Engineer: The target is the recombination protein NinB from Prevotellaceae.

Target sequence: MIFNLNNDKDRADYKDYCNGLYMDALKSGKGFIVEVKKKHRPRSLAQNSYLHVCLQYFASEFGYDEEYVKYNIFKQIVNREIFAKQRTNRRGQPVTYWRSTADLDTKELTDAIEKFRNYSSMVAGLYIPEPNEEAALLEAQKQIALYEKYL

Starting minibinder: GDEEEEAAEERRRLKRRSPKAFKRAHRAMVEAYNRVAGESDEDQDELIARLFREAIARVEARARR

Folding the sequences together gives this model.
């Protein structure tokens, strides 16, 4: 769980969450650790880390796993042009080969993520925040964390 | 265009009304797309819209049985 203590609602939610952990500890005898970190100035996510957040956020919204979204939607629908390559087998037949996201250069990956964000908004009705939208990214990461807890 | 925007809004209404049906329809559309996209010469946006509409119709028909 992540709480931004400069936000009034998050501060209230943090208090409630910590009270719940304390009551659980009293009943179960199990301990909890809370880590508090200072919020630094916003940092750009690495493109691969941002891609991961985008795929996880989409997956959490629709009950998919990240690999399903990455392979079946991000590569095969949204960015088919970038990821689908044709090879010819020994019998002269075309065989589709799917590039790794690791093989994309910076511009290719930026363009691919933008296409995926547009698909998400227009087709699936989910707004995926831009890398510099810190508050919205925090909310998206809260949803991802909740979804992963209950998988 | 206006048709694309109307289709998007209708999908958003279904998502709000029945998130489970929307998710099932979207998954069905994804699977249908991946079966046909390598052979289809339809515009991608038109293909997605058609397959999604068909998937929604099938999911809603099953829910009423």
């Amino acid at each position: 769980m992540i709480f931004n203590l400069n936000n009034d609602k998050d501060r209230a939610d943090y208090k409630d969450y910590c009270n719940g952990l304390y009551m659980d500890a009293l009943k179960s005898g199990k301990g909890f650790i809370v880590e508090v970190k200072k919020k630094h100035r916003p940092r750009s996510l690495a493109q691969n880390s941002y891609l991961h957040v985008c795929l996880q956020y989409f997956a959490s919204e629709f009950g998919y796993d990240e690999e399903y979204v990455k392979y079946n939607i991000f590569k095969q629908i949204v960015n088919r042009e970038i990821f689908a390559k044709q090879r010819t087998n020994r019998r002269g037949q075309p065989v589709t080969y799917w590039r790794s996201t690791a093989d994309l250069d910076t511009k290719e990956l930026t363009d691919a993520i933008e296409k995926f964000r547009n698909y998400s908004s227009m087709v699936a009705g989910l707004y995926i925040p831009e890398p510099n939208e810190e508050a919205a990214l925090l909310e998206a990461q809260k949803q991802i964390a909740l979804y992963e807890k209950y998988l | 265009g206006d048709e694309e925007e109307e289709a998007a809004e209708e999908r958003r209404r279904l998502k709000r009304r029945s998130p489970k049906a929307f998710k099932r329809a979207h998954r069905a559309m994804v699977e249908a797309y991946n079966r046909v996209a390598g052979e289809s010469d339809e515009d991608q946006d038109e293909l997605i819209a058609r397959l999604f509409r068909e998937a929604i119709a099938r999911v809603e028909a099953r829910a009423r049985r």

All structures and effects of sequence changes here are computed predictions, not measurements.

What does K23Q+R27K+Y33P do? In the binder, Lys23 contacts NinB's Phe62 and Glu61 backbone, Arg27 meets its Tyr64 and Tyr68, and Tyr33 rests on its Ile77.

Analyst: It is predicted to weaken binding, so the starting design remains the reference, the best so far. Lys27 keeps arginine's contacts, but Gln23 loses the backbone hydrogen bond and Pro33 leaves NinB's Ile77. Proline may also distort the second helix.

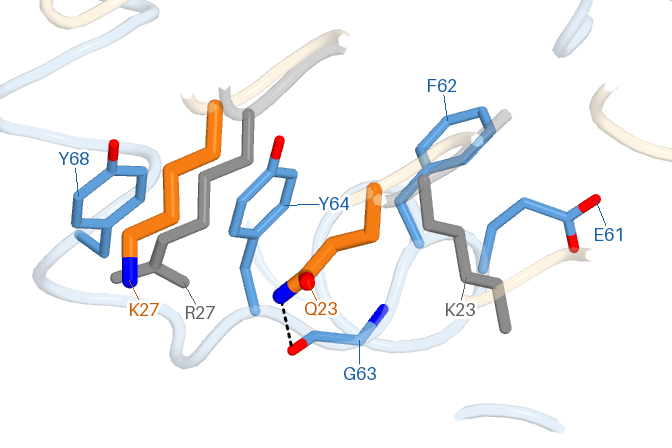
K23Q and R27K near NinB's Glu61, Phe62, Tyr64 and Tyr68, with old side chains gray, new ones orange and target residues blue. Here and below, any dashes link polar atoms that lie close in one sampled model; a bond that most other predictions lack is treated as absent in the text.

Engineer: What about V30F+N34L+G38A? Val30 sits against NinB's Asn72, Ile73 and Ile77, Asn34 hydrogen-bonds to its Asn72 backbone, and Gly38 grazes its Arg80.

Analyst: Binding is predicted to weaken sharply, and the binder cannot be placed reliably. Phenylalanine may be too bulky, and leucine's side chain cannot hydrogen-bond, but their effects are inseparable here.

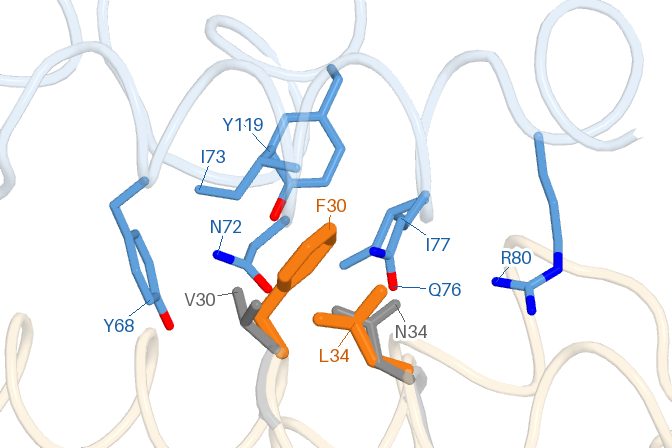
V30F and N34L, overlaid on the reference pose, near NinB's Asn72, Ile73 and Ile77.

Engineer: And A8M? Ala8, in the binder's first helix, touches NinB's Met122.

Analyst: Predicted binding is essentially unchanged, and the reference stays. Met8 touches the same residue, so its extra length apparently adds little.

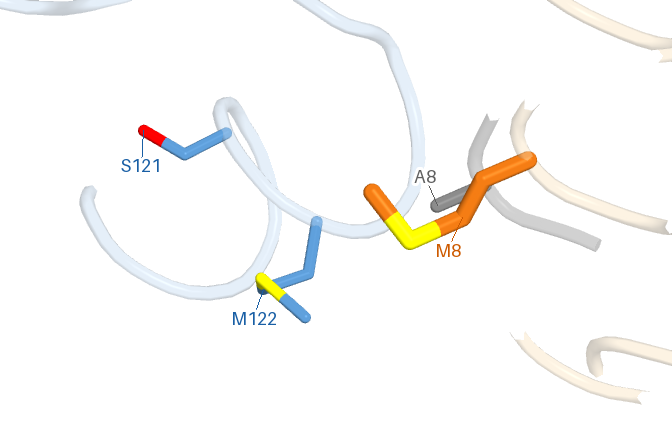
A8M beside NinB's Ser121 and Met122.

Engineer: How does G38D fare, where the second helix's glycine only brushes NinB's Arg80?

Analyst: This change is predicted to strengthen binding, and the variant becomes the reference. Asp38 forms a salt bridge with that arginine. The charge pairing plausibly helps, as might replacing a flexible glycine.

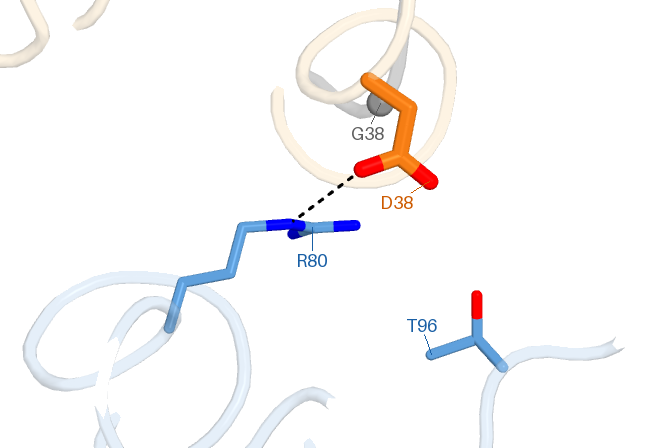
G38D with NinB's Arg80 and Thr96.

Engineer: Then K15G+E31D+N34H? Lys15 pairs with NinB's Glu61 and hydrogen-bonds to its Ala124 and Gly125 backbone. Glu31 skims the target's Tyr68, and Asn34 contacts its Asn72, Gln76 and Arg80.

Analyst: Together they are predicted to weaken binding. Gly15 has no stable contact, His34 trades a hydrogen bond to NinB's Arg80 for one to Gln76, and Asp31 stays peripheral. Losing the lysine's interactions is one likely cause.

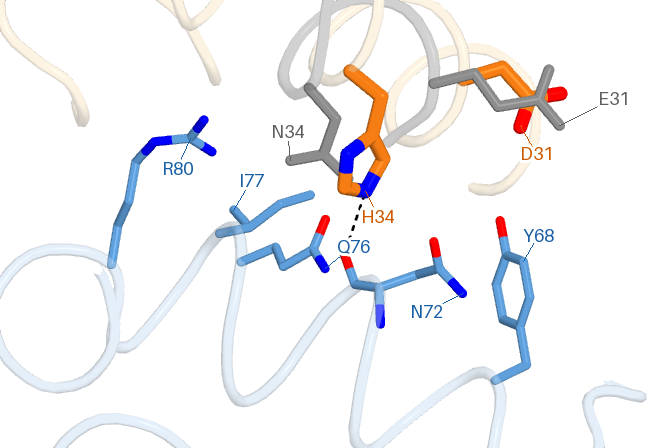
N34H and E31D near NinB's Tyr68, Asn72, Gln76 and Arg80.

Engineer: What of K23L alone? Lys23 lies against NinB's Phe62 and hydrogen-bonds to its Glu61 backbone.

Analyst: Leucine is predicted to weaken binding. It retains the contact with the ring but loses the hydrogen bond, suggesting that lysine's polar tip matters beyond its hydrocarbon stem.

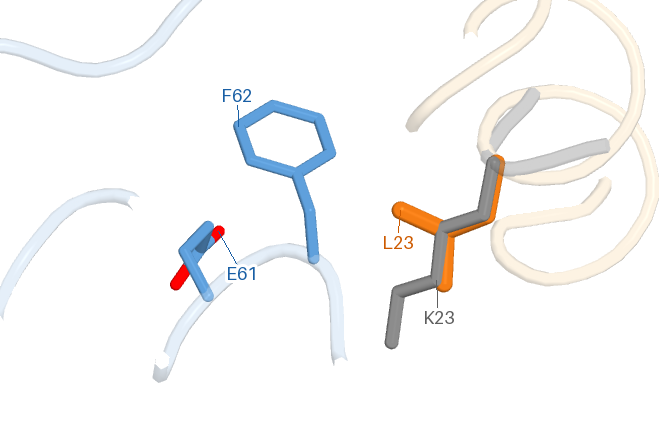
K23L beside NinB's Glu61 and Phe62.

Engineer: And R12T+N34Y+Q44M? Arg12 grazes NinB's Ser121 and Gly125, Asn34 links its Asn72 and Arg80, and Gln44, in the binder's third helix, hydrogen-bonds to the target's Ile77 backbone.

Analyst: This variant is predicted to weaken binding greatly. Thr12 loses touch, Tyr34 drops the bond to NinB's Arg80, and Met44 lies against its Ile77 and Val78 without hydrogen-bonding. The added bulk may be a poor substitute for those polar links.

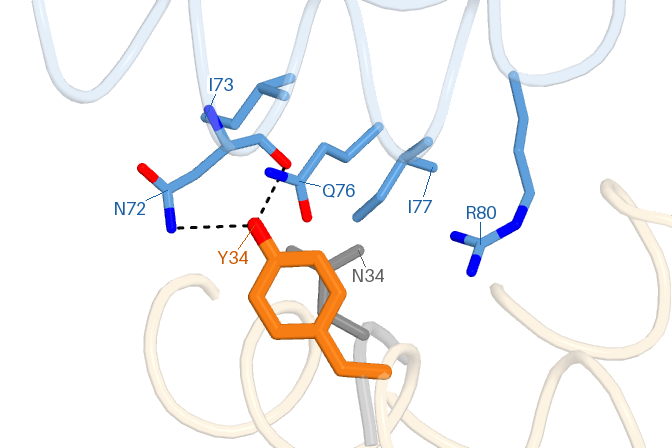
N34Y among NinB's Asn72, Gln76 and Arg80.

Engineer: Does Q44R matter, given that glutamine's bond to NinB's Ile77 backbone?

Analyst: Binding is predicted to hold about level, so Gln44 stays. Arg44 bonds to the backbone of NinB's Val78 instead, apparently an even exchange.

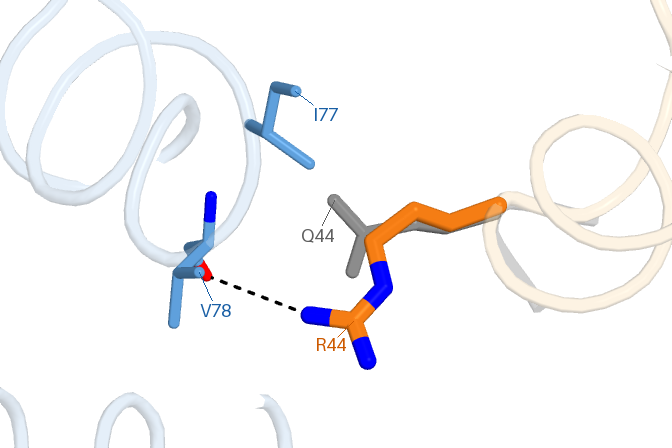
Q44R next to NinB's Ile77 and Val78.

Engineer: What happens with K15M? Lys15 reaches NinB's Glu61, Ala124 and Gly125.

Analyst: The change is predicted to weaken binding. Met15 settles against NinB's Phe62, giving up the salt bridge and backbone hydrogen bonds. Methionine has similar reach, so the missing amino group is the likely reason.

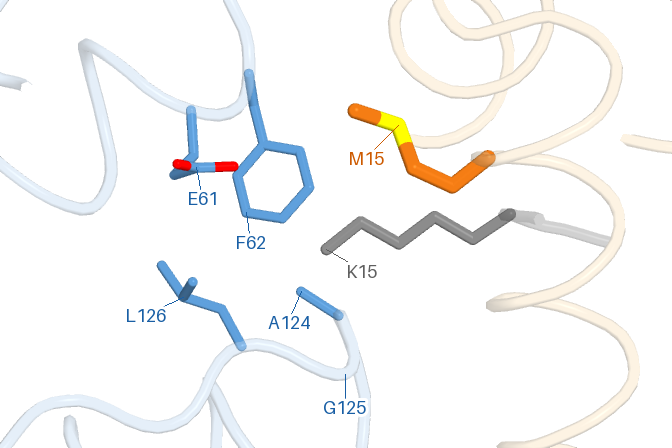
K15M with NinB's Glu61, Phe62, Ala124 and Gly125.

Engineer: How about E5L+R12I+A37G? Glu5 brushes NinB's Met122, Arg12 skims its Ser121 and Gly125, and Ala37 rests on its Arg80.

Analyst: Predicted binding weakens. None of the new residues holds a contact, and the binder's Asn34 loses its bond to NinB's Arg80. Glycine may loosen the helix there, though this variant doesn't isolate it.

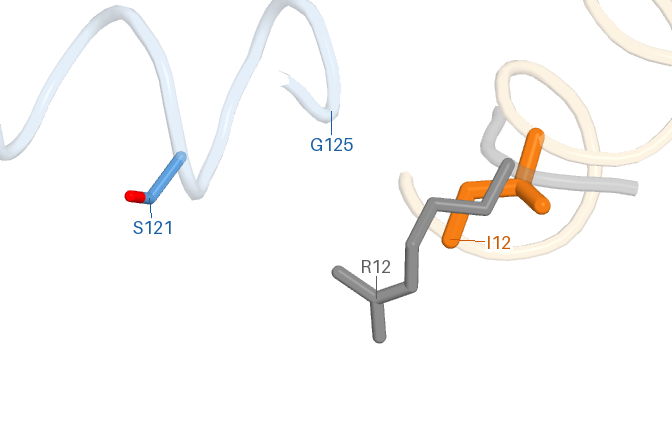
R12I near NinB's Ser121 and Gly125.

Engineer: And E5I+D38E+I48E? Glu5 is at the edge of NinB's Met122, Asp38 pairs with its Arg80, and Ile48 nestles against its Ile77, Tyr119 and Val123.

Analyst: These are predicted to weaken binding severely, leaving no dependable model of the complex. I suspect the charge at binder position 48, since burying a carboxylate among hydrophobic groups is costly.

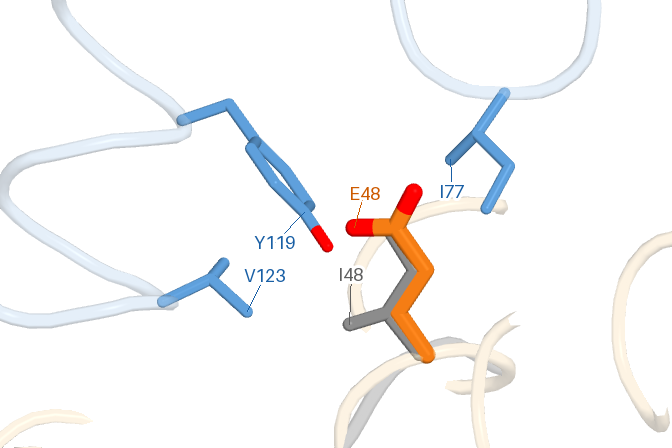
I48E, overlaid on the reference pose, with NinB's Ile77, Tyr119 and Val123.

Engineer: What does K15R+Y33L+A37I give? Lys15 bridges NinB's Glu61, Ala124 and Gly125, while Tyr33 and Ala37 touch its Ile77 and Arg80, respectively.

Analyst: The combination is predicted to weaken binding. Leu33 and Ile37 keep those partners, and Arg15 keeps the salt bridge but misses NinB's Gly125. The binder's Asn34 also loses its bond to the target's Asn72, so the new shapes may disturb the fit.

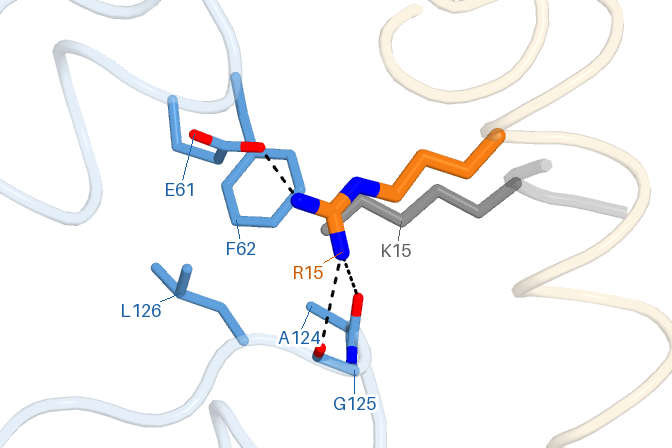
K15R near NinB's Glu61, Phe62, Ala124 and Gly125.

Engineer: And E9R+D38P+D43S? Glu9 and the loop residue Asp43 have no lasting target contacts, while Asp38 pairs with NinB's Arg80.

Analyst: Little difference in binding is predicted, and the reference stands. Arg9 and Ser43 remain uninvolved, and Pro38 only grazes the arginine. The contacts don't explain why losing the salt bridge is tolerated, but it seems dispensable in this combination.

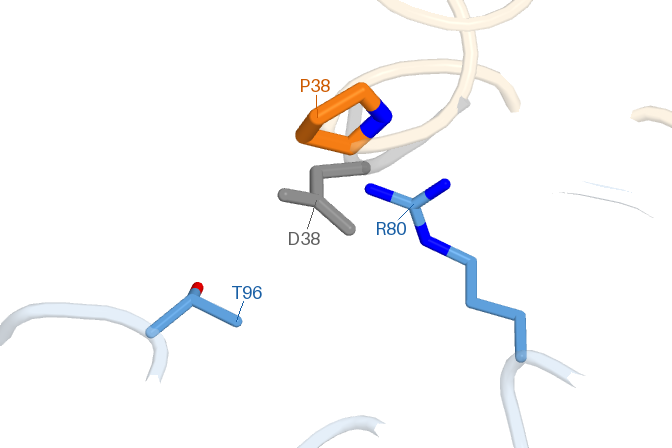
D38P with NinB's Arg80 and Thr96.

Engineer: What about V30E, where valine meets NinB's Asn72, Ile73 and Ile77?

Analyst: Glutamate is predicted to weaken binding. It hydrogen-bonds to NinB's Tyr64 and Tyr68 but leaves Asn72 and Ile73, and the binder's His26 loses packing against the target's Phe58 and Tyr64. The new bonds probably cannot repay the lost nonpolar fit.

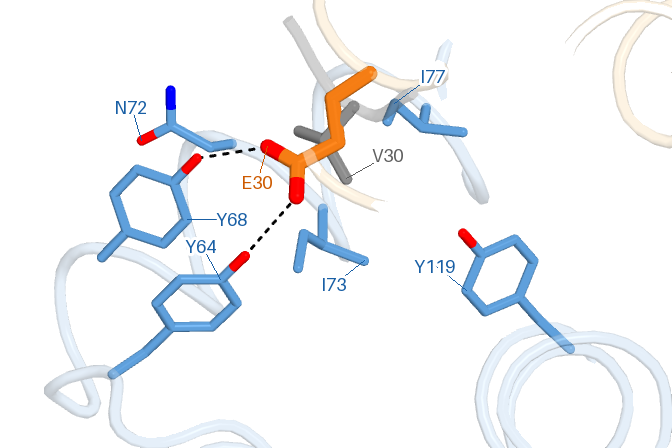
V30E among NinB's Tyr64, Tyr68, Ile73 and Ile77.

Engineer: How does F22Y+I48M+F52Y do? Phe22 touches NinB's Phe62 and Ala124, Ile48 its Ile77, Tyr119 and Val123, and Phe52 that same valine.

Analyst: Binding is predicted to weaken drastically, with no trustworthy placement of the binder. This hydrophobic patch may lack room or partners for added hydroxyls, and methionine may fit less snugly than branched isoleucine.

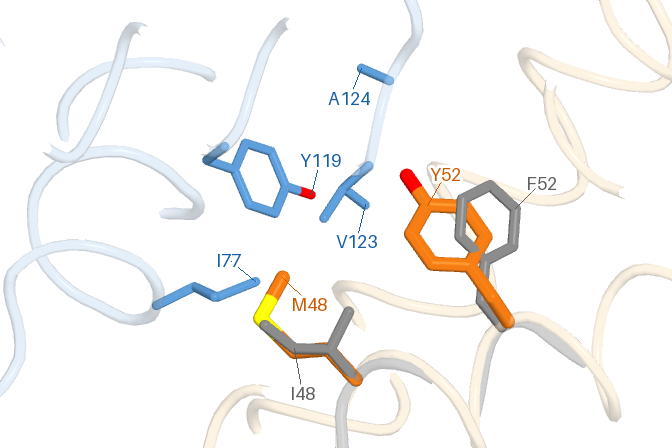
I48M and F52Y, overlaid on the reference pose, near NinB's Ile77, Tyr119 and Val123.

Engineer: And R11E+R27Q+Q44N? Arg11 hydrogen-bonds to NinB's backbone at Met122 and Val123, Arg27 lies along its Tyr64 and Tyr68, and Gln44 bonds to its Ile77.

Analyst: They are predicted to weaken binding. Asn44 keeps its bond, but Gln27 retains only packing against NinB's Tyr64, and Glu11 scarcely reaches its Met122. Glutamate cannot donate hydrogen bonds to backbone carbonyls, which probably contributes.

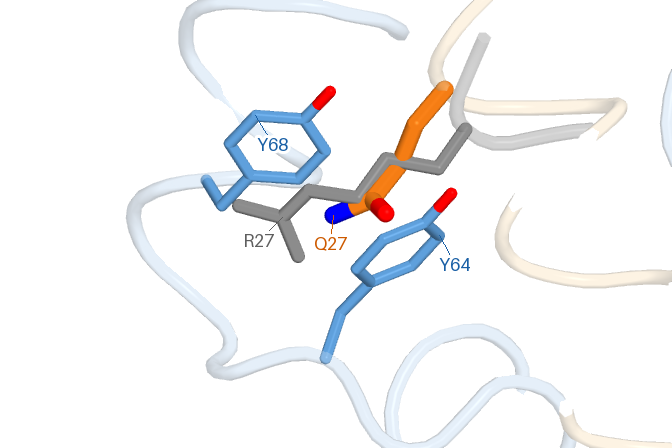
R27Q beside NinB's Tyr64 and Tyr68.

Engineer: What about A8R+R12M+L14F? Ala8 touches NinB's Met122, Arg12 brushes its Ser121 and Gly125, and Leu14 has no consistent target contact.

Analyst: This variant is predicted to strengthen binding and becomes the reference. Arg8 hydrogen-bonds to the backbone of NinB's Ser121 and Met122, Met12 rests on its Gly125, and Phe14 makes no stable contact. Arginine may suit the exposed carbonyls at this target helix's end, though no single change can be credited.

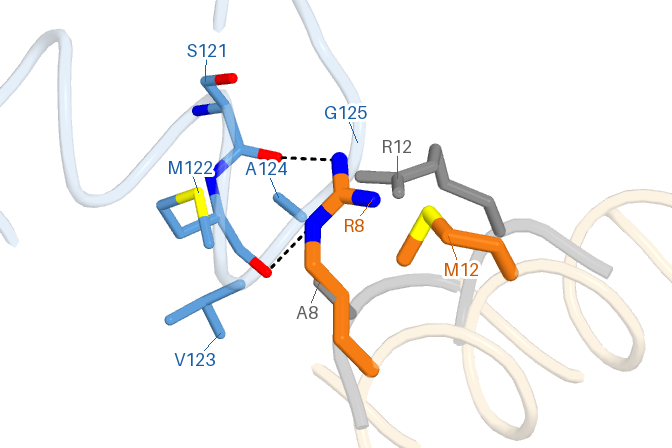
A8R and R12M with NinB's Ser121, Met122 and Gly125.

Engineer: And R11H+K15I+N34F? Arg11 and Lys15 bond to NinB's backbone from Met122 to Gly125, and Asn34 to its Asn72 and Arg80.

Analyst: Predicted binding weakens greatly. His11 bonds only to NinB's Val123, while Ile15 and Phe34 make contact without hydrogen bonds. Stripping polar links from both helices is the likely cause.

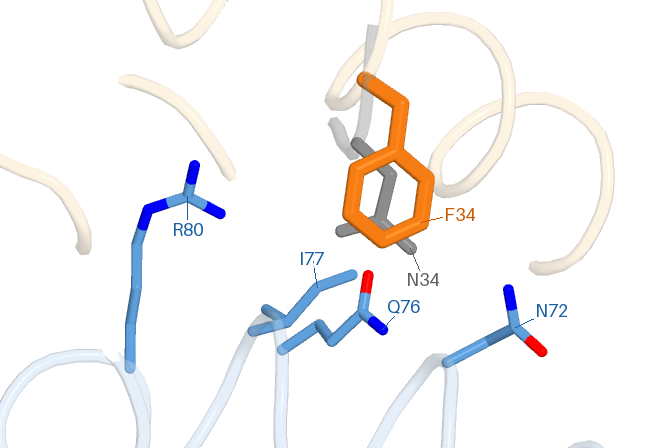
N34F among NinB's Asn72, Gln76, Ile77 and Arg80.

Engineer: Which design comes out best overall?

Analyst: The one carrying A8R+R12M+L14F+G38D: GDEEEEAREERMRFKRRSPKAFKRAHRAMVEAYNRVADESDEDQDELIARLFREAIARVEARARR

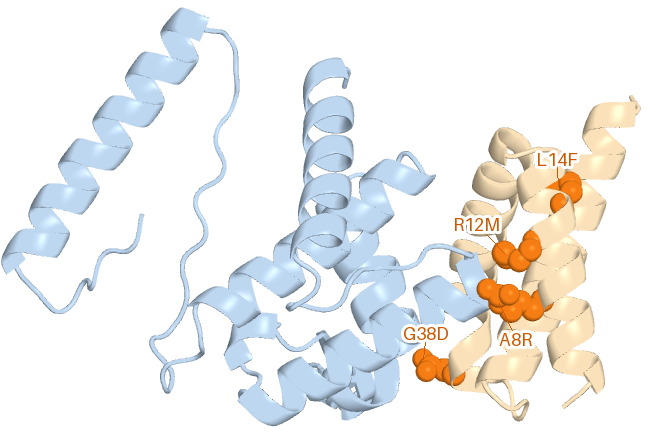
The whole final complex, with NinB pale blue, the binder pale orange and side chains that differ from the start as orange spheres.

Engineer: So what does this target want from a binder?

Analyst: The predictions favor a hydrophobic center ringed by hydrogen bonds. The binder's Phe22, Val30, Tyr33, Ile48 and Phe52 cover NinB's Phe62, Ile73, Ile77 and Val123. Binder His26 and Arg27 meet the target's tyrosines, though His26 is never varied.

Around that center, they favor side chains that donate hydrogen bonds to NinB's backbone. Single changes support the binder's Lys15 and Lys23, while the case for Arg8, Arg11 and Asn34 rests on combined changes, as does that for nonpolar Met12 and Phe14. Binder position 44 accepts glutamine or arginine, and at 38 aspartate is preferred to glycine, opposite NinB's Arg80.

They argue against acidic residues or extra bulk in the center, and against swapping the surrounding hydrogen-bond donors for hydrophobic side chains.